# Designing a minibinder against catechol-2,3-dioxygenase

The binder covers a surface of bacterial catechol-2,3-dioxygenase made of several strands, the loops beside them, the edge of a helix and the C-terminal tail. Charged, polar and hydrophobic side chains all lie there.

Target sequence: MEVKELGHIVLYVENLERSRKFYGEVLGWNEAARIGTRGAMFTSGRTHHELLLLEVGEGATPIPEGRRVGMYHFGLKVGESDDELRQALDELKKANVTIVGATDHGVTHSLYIEDPDGNELELYIDVQPAIWKEDPSAVVAPNLPLRL

The 94-residue starting binder: GILPAGAKPLEALEYYNDYGEPMVVTIYRDEKDIPNIAVGPKGAKTITQIVSLRDPDHKDDEVRKIEVKAEITRNLTATLWWDDPDGDPVLFRP

Computed backbone of the complex, before any changes:
């Protein structure tokens, strides 16, 4: 058995409509389908779906603050250039999205945000992809400030 | 960690880095009153990274006016940010 790709992630969400607006309208992830009143699927077109949201309601246990076992963050490529990443920052600010950091990782330039339920997302562009293809150790470069 | 000679500390935050290691980030002004950021392991005397806000595109007098903001996120990482002298945002997650 061999994993070929990361296919999709499924998130429980408190409020489906709130999360649909976040992922669909704010992030521009295309909504491929609805599943009754409690589910929505998203894709960039790479595969049938990359994200599935399933509503569990306000009575469900929220994501704990602090360090805990579970998903730390997941990454979404949002462009090919710093100009696109700057545009993303402007859109996130206009939408009052919680921004929890940004970093020049050497191989990526990244913004870190929170979704409406407190999941952390890394929004990134790749910087000089040939660098890590020629030297895989480049992925462990020190974090640097990101000017946008 | 032990800051360089002449450093004037402004704020320090304890956080966990991307590898889950406990760290301290300190915002300080150097002996020329330029803002700097020092990062090192919590409880250690060593500083593993220093980021100077001096930059070749701006005069030191403009850089001295920068105020670095900082907060701890819900995952206990740190986020620092400032506007450069042109008003462009700079962000840092040490």
């Amino acid at each position: 058995m061999e994993v070929k790709e990361l296919g999709h992630i499924v998130l429980y969400v408190e409020n489906l409509e709130r999360s649909r607006k976040f992922y669909g309208e704010v992030l521009g992830w295309n909504e491929a389908a609805r599943i009754g009143t409690r589910g929505a699927m998203f894709t960039s077109g790479r595969t049938h779906h990359e994200l599935l949201l399933l509503e569990v309601g306000e009575g469900a246990t929220p994501i704990p603050e602090g360090r805990r076992v579970g998903m730390y963050h997941f990454g979404l490529k949002v462009g090919e250039s710093d100009d696109e990443l700057r545009q993303a920052l402007d859109e996130l600010k206009k939408a009052n999205v919680t921004i929890v950091g940004a970093t020049d990782h050497g191989v990526t330039h990244s913004l870190y945000i929170e979704d409406p339920d407190g999941n952390e997302l890394e929004l990134y562009i790749d910087v000089q992809p040939a660098i890590w293809k020629e030297d895989p150790s480049a992925v462990v470069a020190p974090n640097l400030p990101l000017r946008l | 960690g032990i800051l360089p000679a002449g450093a004037k500390p402004l704020e320090a935050l304890e956080y966990y880095n991307d590898y889950g290691e406990p760290m301290v980030v300190t915002i300080y002004r150097d002996e020329k009153d330029i803002p700097n950021i020092a990062v090192g392991p919590k409880g250690a005397k060593t500083i593993t990274q220093i980021v100077s806000l001096r930059d070749p595109d701006h005069k030191d007098d403009e850089v001295r006016k920068i105020e670095v903001k900082a907060e701890i996120t819900r995952n206990l990482t740190a986020t620092l940010w400032w506007d450069d002298p042109d008003g462009d945002p700079v962000l840092f997650r040490p």

All structures and binding outcomes here are computed, and none is measured. Each design adds one mutation to the working design, the best so far, and is compared with it.

## The target's central strands and adjoining loops

Does mutating the binder's asparagine 75 to arginine give the target a stronger partner? No, the prediction is a weaker one. The loop residue Asn75 rests against the target's Tyr72 and hydrogen-bonds to its Glu120. Arginine forms a salt bridge with Glu120, but the binder's Leu91 and Arg93 lose backbone hydrogen bonds, so the longer side chain may disturb the fit.

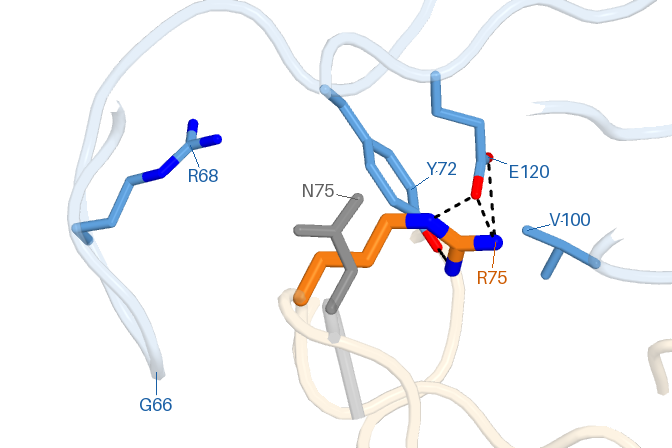
Asparagine 75 to arginine near the target's Tyr72 and Glu120, with the old side chain gray, the new one orange and target residues blue. Each close-up shows one of several predicted models, with close polar atoms joined by dashes; the description keeps to bonds found in a majority of the models.

True or false: threonine 79 to valine costs the binder some binding. False; predicted binding is about the same. Both similarly shaped strand residues lie against the target's Val100, and valine also touches its Gly101. Threonine's hydroxyl seems dispensable, and threonine stays.

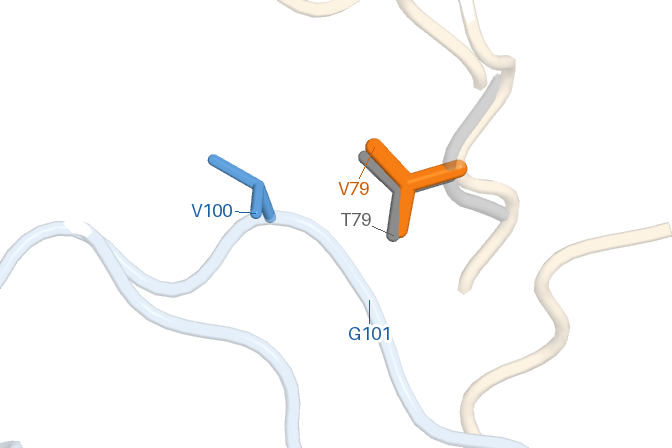
Threonine 79 to valine beside the target's Val100 and Gly101.

Evaluate threonine 73 to glutamate: better binder, worse binder, or equivalent? A far worse binder, by prediction. Thr73, on a binder strand, also touches the target's Val100, and the mutant has no reliable placement on the target. A longer, charged side chain probably suits this hydrophobic contact poorly.

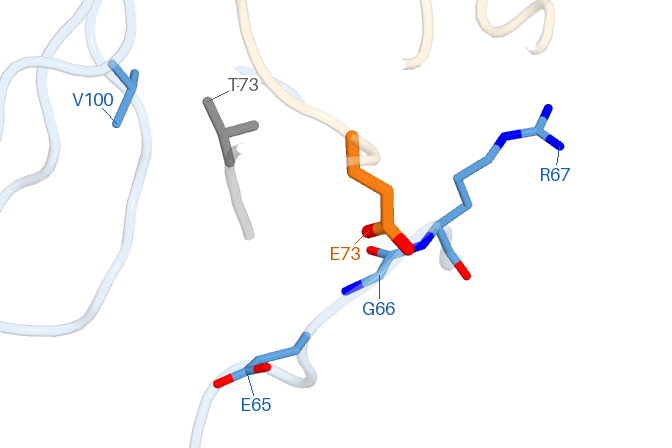
Threonine 73 to glutamate, overlaid on the earlier pose, with the target's Glu65, Gly66, Arg67 and Val100.

## The target's tail and the loop around its Gly66

Does phenylalanine 92 to arginine make a stronger partner? No, a much weaker one is predicted. Phe92, on the binder's last strand, lies against the target's Asn143, Leu144 and Pro145. With arginine, no convincing complex emerges, perhaps because a flexible, charged chain cannot replace a flat ring there.

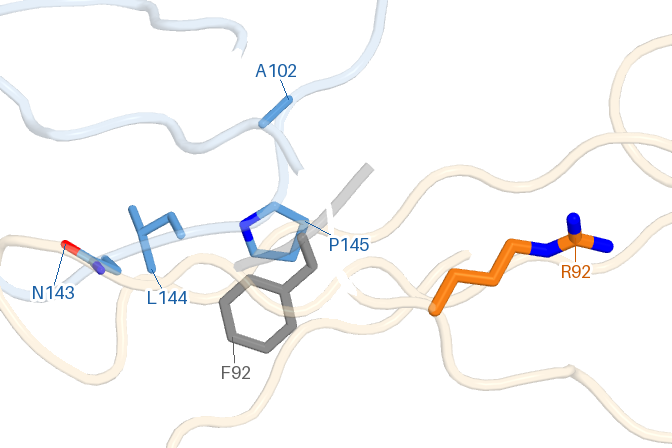
Phenylalanine 92 to arginine, overlaid on the earlier pose, near the target's Asn143, Leu144 and Pro145.

True or false: arginine 74 to alanine sacrifices some binding. True, predicted binding is lost. From a binder loop, Arg74 hydrogen-bonds to the backbone of the target's Ile63 and Gly118 and leans on its Glu65 and Glu114. Alanine keeps only the Glu65 contact and a backbone bond to the target's Gly66, which suggests that arginine's reach matters.

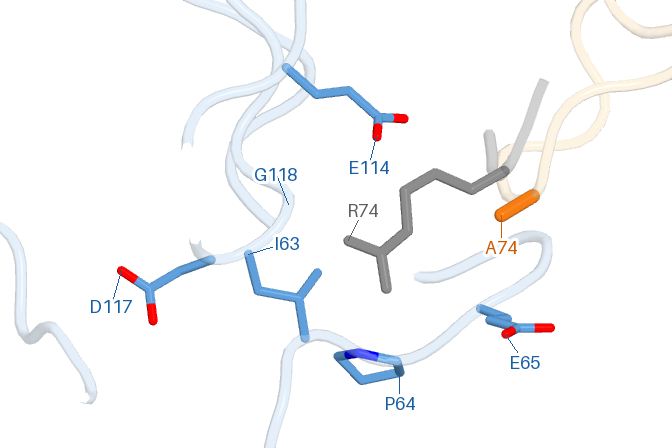
Arginine 74 to alanine among the target's Ile63, Glu65, Glu114 and Gly118.

Is arginine 74 to glutamine better, worse or equivalent? Far worse in the prediction, with no dependable binding arrangement. Like alanine, glutamine lacks the length and positive charge that seem suited to the target's backbone oxygens and glutamates here. The contacts do not explain why it fares worse than alanine.

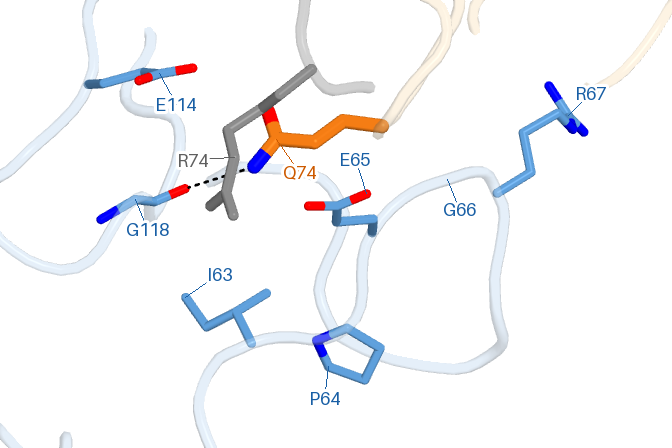
Arginine 74 to glutamine near the target's Ile63, Glu65, Glu114 and Gly118.

Would phenylalanine 92 to tryptophan give the target a stronger partner? Yes, it is predicted to. The larger ring loses contact with the target's Asn143 but still covers Leu144 and Pro145, and it adds a hydrogen bond to the Leu144 backbone. Elsewhere, the binder's Asp18 gains a hydrogen bond to the target's Tyr72, while the binder's Arg93 loses one to Asn143. A broad ring carrying a hydrogen-bond donor seems to suit the tail, and Trp92 joins the working design.

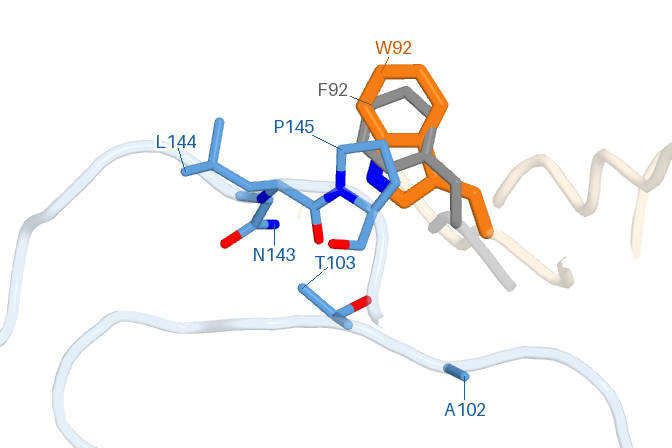
Phenylalanine 92 to tryptophan beside the target's Asn143, Leu144 and Pro145.

True or false: tryptophan 92 to isoleucine weakens binding. True, the predicted loss is large, and the complex becomes uncertain. Isoleucine is hydrophobic, but it probably cannot cover the target's Leu144 and Pro145 as the rings of phenylalanine and tryptophan do.

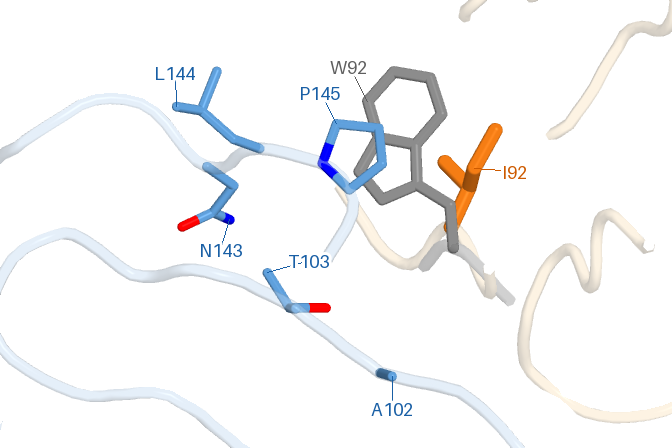
Tryptophan 92 to isoleucine beside the target's Asn143, Leu144 and Pro145.

## Around the target's Arg67

Evaluate glycine 20 to glutamate: better, worse or equivalent? Far worse, as modelled, with no trustworthy fit. Gly20, on a binder strand, only grazes the target's Arg67. Glutamate could in principle pair with that arginine, but the position may need glycine's small size or backbone freedom.

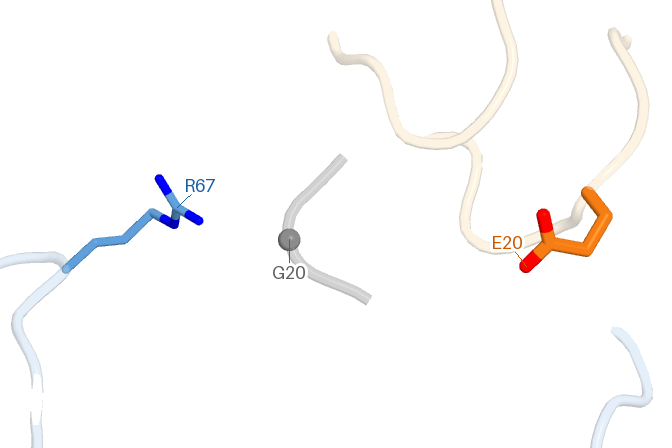
Glycine 20 to glutamate, overlaid on the earlier pose, beside the target's Arg67.

Does tyrosine 16 to phenylalanine yield a stronger partner? No, the computed partner is much weaker and cannot be placed reliably. Tyr16, on the binder's first strand, rests against the target's Arg67. The mutation removes only a hydroxyl, and the contacts do not show why that matters so much.

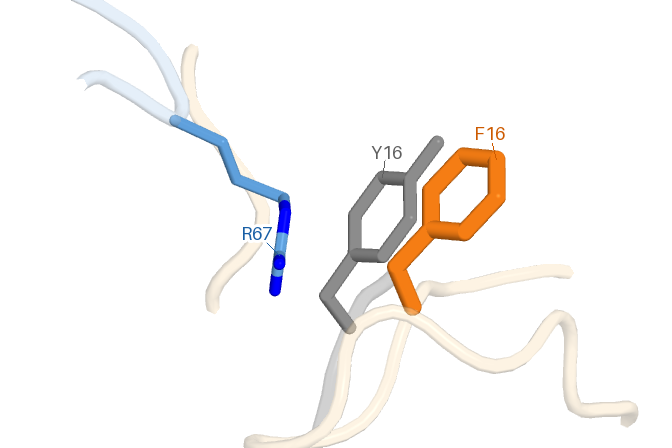
Tyrosine 16 to phenylalanine beside the target's Arg67.

## The target's tail and the strand facing it

True or false: valine 51 to alanine costs binding. True, and the predicted cost is large. Val51, on a binder strand, presses against the target's Pro145. With alanine the binder shifts, and the residue meets the target's Leu144 instead. Some new contacts form, but the binder's Tyr16 leaves the target's Arg67, and the binder's Arg74 loses its hold on Ile63 and Glu65. Valine's bulk may keep the whole interface aligned.

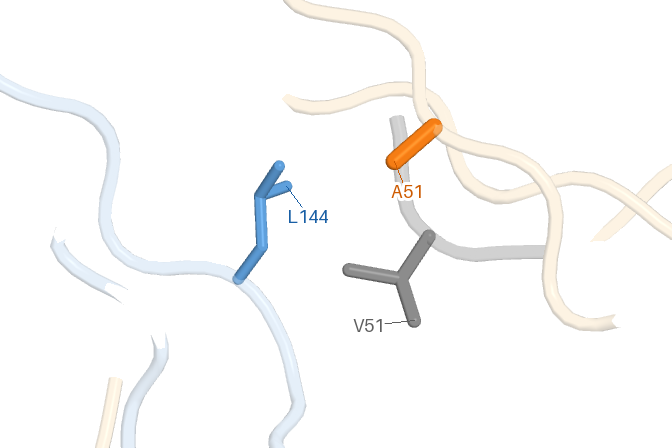
Valine 51 to alanine near the target's Leu144, with the old binder overlaid on the new pose.

Is proline 94 to threonine better, worse or equivalent? The prediction is far worse, with no settled complex. Pro94 ends the binder and just brushes the target's Asn143, so its contacts explain little. Its rigid ring might steady the neighboring Trp92 and Arg93.

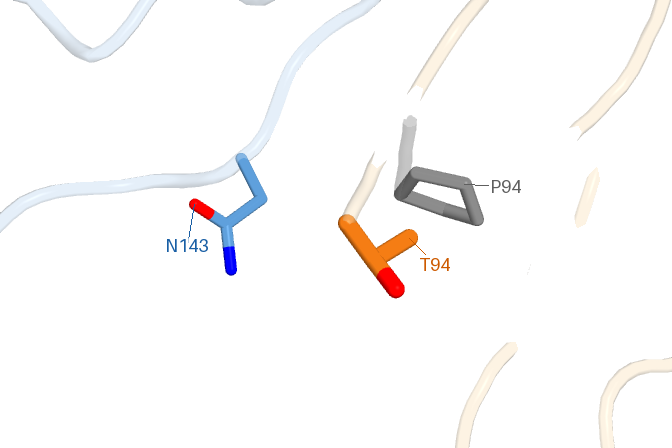
Proline 94 to threonine beside the target's Asn143.

Does arginine 93 to tryptophan give the target a stronger partner? No, a far weaker one is expected, and its placement is uncertain. In the binder's terminal loop, Arg93 forms a salt bridge with the target's Glu120, hydrogen-bonds to its Tyr72 and touches its Gly101 and Tyr112. It also makes backbone bonds to the target's Ala102 and Thr103. Tryptophan cannot form the salt bridge, and its bulk may disrupt the rest.

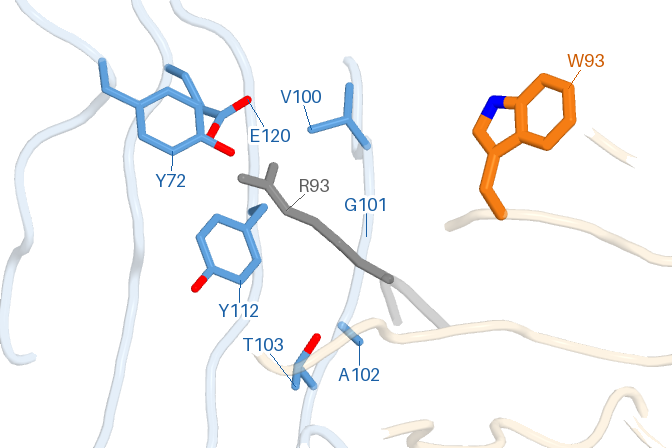
Arginine 93 to tryptophan, overlaid on the earlier pose, near the target's Tyr72, Ala102, Tyr112 and Glu120.

True or false: tryptophan 92 to tyrosine gives up binding. True, predicted binding falls sharply and no credible complex remains. Since phenylalanine is tolerated, the lost hydrogen bond to the target's Leu144 cannot be the whole reason. Tyrosine's hydroxyl may fit badly against the tail, so an aromatic ring alone seems insufficient.

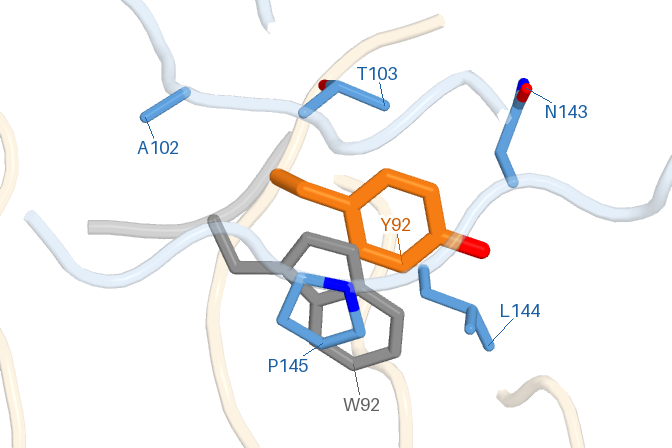
Tryptophan 92 to tyrosine beside the target's Asn143, Leu144 and Pro145.

## The target's Gly66 and the strand near its Val100

Evaluate leucine 76 to phenylalanine: better, worse or equivalent? Worse, according to the prediction. Leu76, on a binder strand, nestles against the target's Gly66 and Arg67, whereas phenylalanine touches only Gly66. The rigid ring may follow this loop less closely.

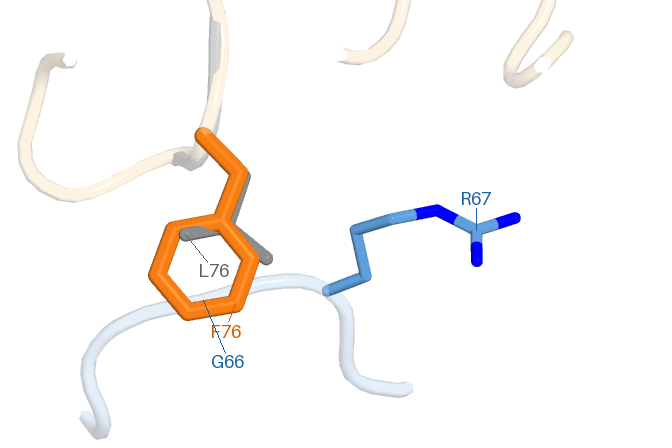
Leucine 76 to phenylalanine beside the target's Gly66 and Arg67.

Does leucine 91 to tryptophan make a stronger partner? No, the predicted partner is about equivalent. In the working design, the strand residue Leu91 only skims the target. Tryptophan settles against the target's Leu89, Ile99, Gly101 and Ala102 and makes a backbone bond to its Leu146, while the binder's Arg93 loses contact with Gly101. There is apparently room but no net gain, so leucine stays.

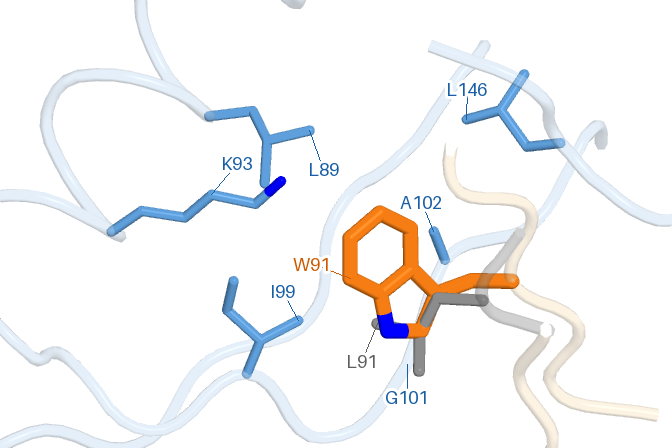
Leucine 91 to tryptophan near the target's Leu89, Ile99, Gly101, Ala102 and Leu146.

True or false: threonine 79 to asparagine costs binding. False; it gains predicted binding. In the working design, Thr79 touches the target's Val100 and hydrogen-bonds to its backbone. Asparagine bonds to the backbone of the target's Ile99 instead and touches Val100 and Gly101. The binder's Arg74 and Pro89 also regain hydrogen bonds to the target's Gly118 and Leu148, respectively. Valine reaches Gly101 without benefit, so the amide's hydrogen bond is a likelier contributor. Asn79 joins the working design.

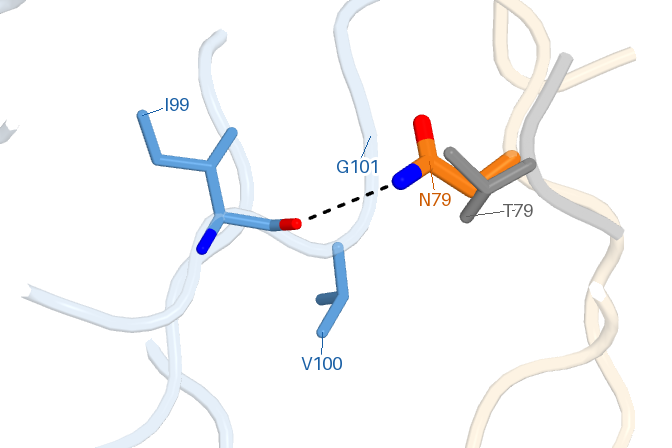
Threonine 79 to asparagine beside the target's Ile99, Val100 and Gly101.

## What this target wants from a binder

The best design carries phenylalanine 92 to tryptophan and threonine 79 to asparagine. It is predicted to bind far better than the starting binder, with a confidently modelled interface.

Final sequence: GILPAGAKPLEALEYYNDYGEPMVVTIYRDEKDIPNIAVGPKGAKTITQIVSLRDPDHKDDEVRKIEVKAEITRNLTANLWWDDPDGDPVLWRP

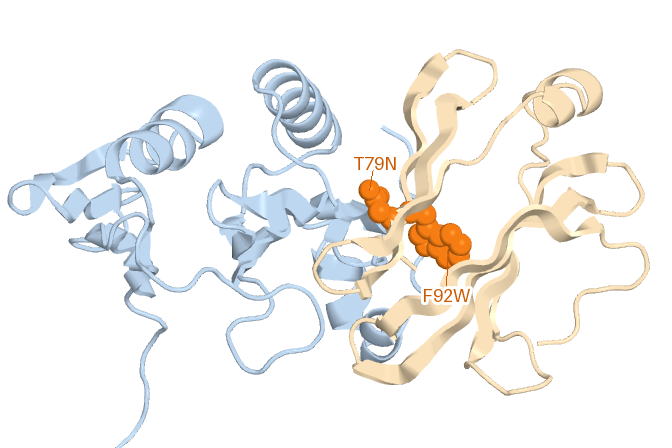
The final complex, with the target pale blue, the binder pale orange and the mutated side chains as orange spheres.

Along the target's tail, the predictions favor backbone pairing from the binder's Pro89 and Leu91, with valine at 51 and tryptophan at 92 covering Pro145. Tryptophan's hydrogen bond to the target's Leu144 is absent from the final model, so its packing may matter more. The binder's Asp84 forms a salt bridge with the target's Arg147, though that position is untested.

The predictions also favor arginines at binder positions 74 and 93, which reach the target's glutamates and backbone, and asparagines at 75 and 79 for hydrogen bonding. Near the target's Arg67 they favor Tyr16, Gly20 and Leu76 on the binder, along with Thr73 beside the target's Val100 and Pro94 at the binder's end.

They disfavor arginine, isoleucine or tyrosine at binder position 92, shrinking Val51, and replacing Arg74 or Arg93. Adding charge at 20, 73 or 75 also lowers predicted binding, even where an opposite charge is close by.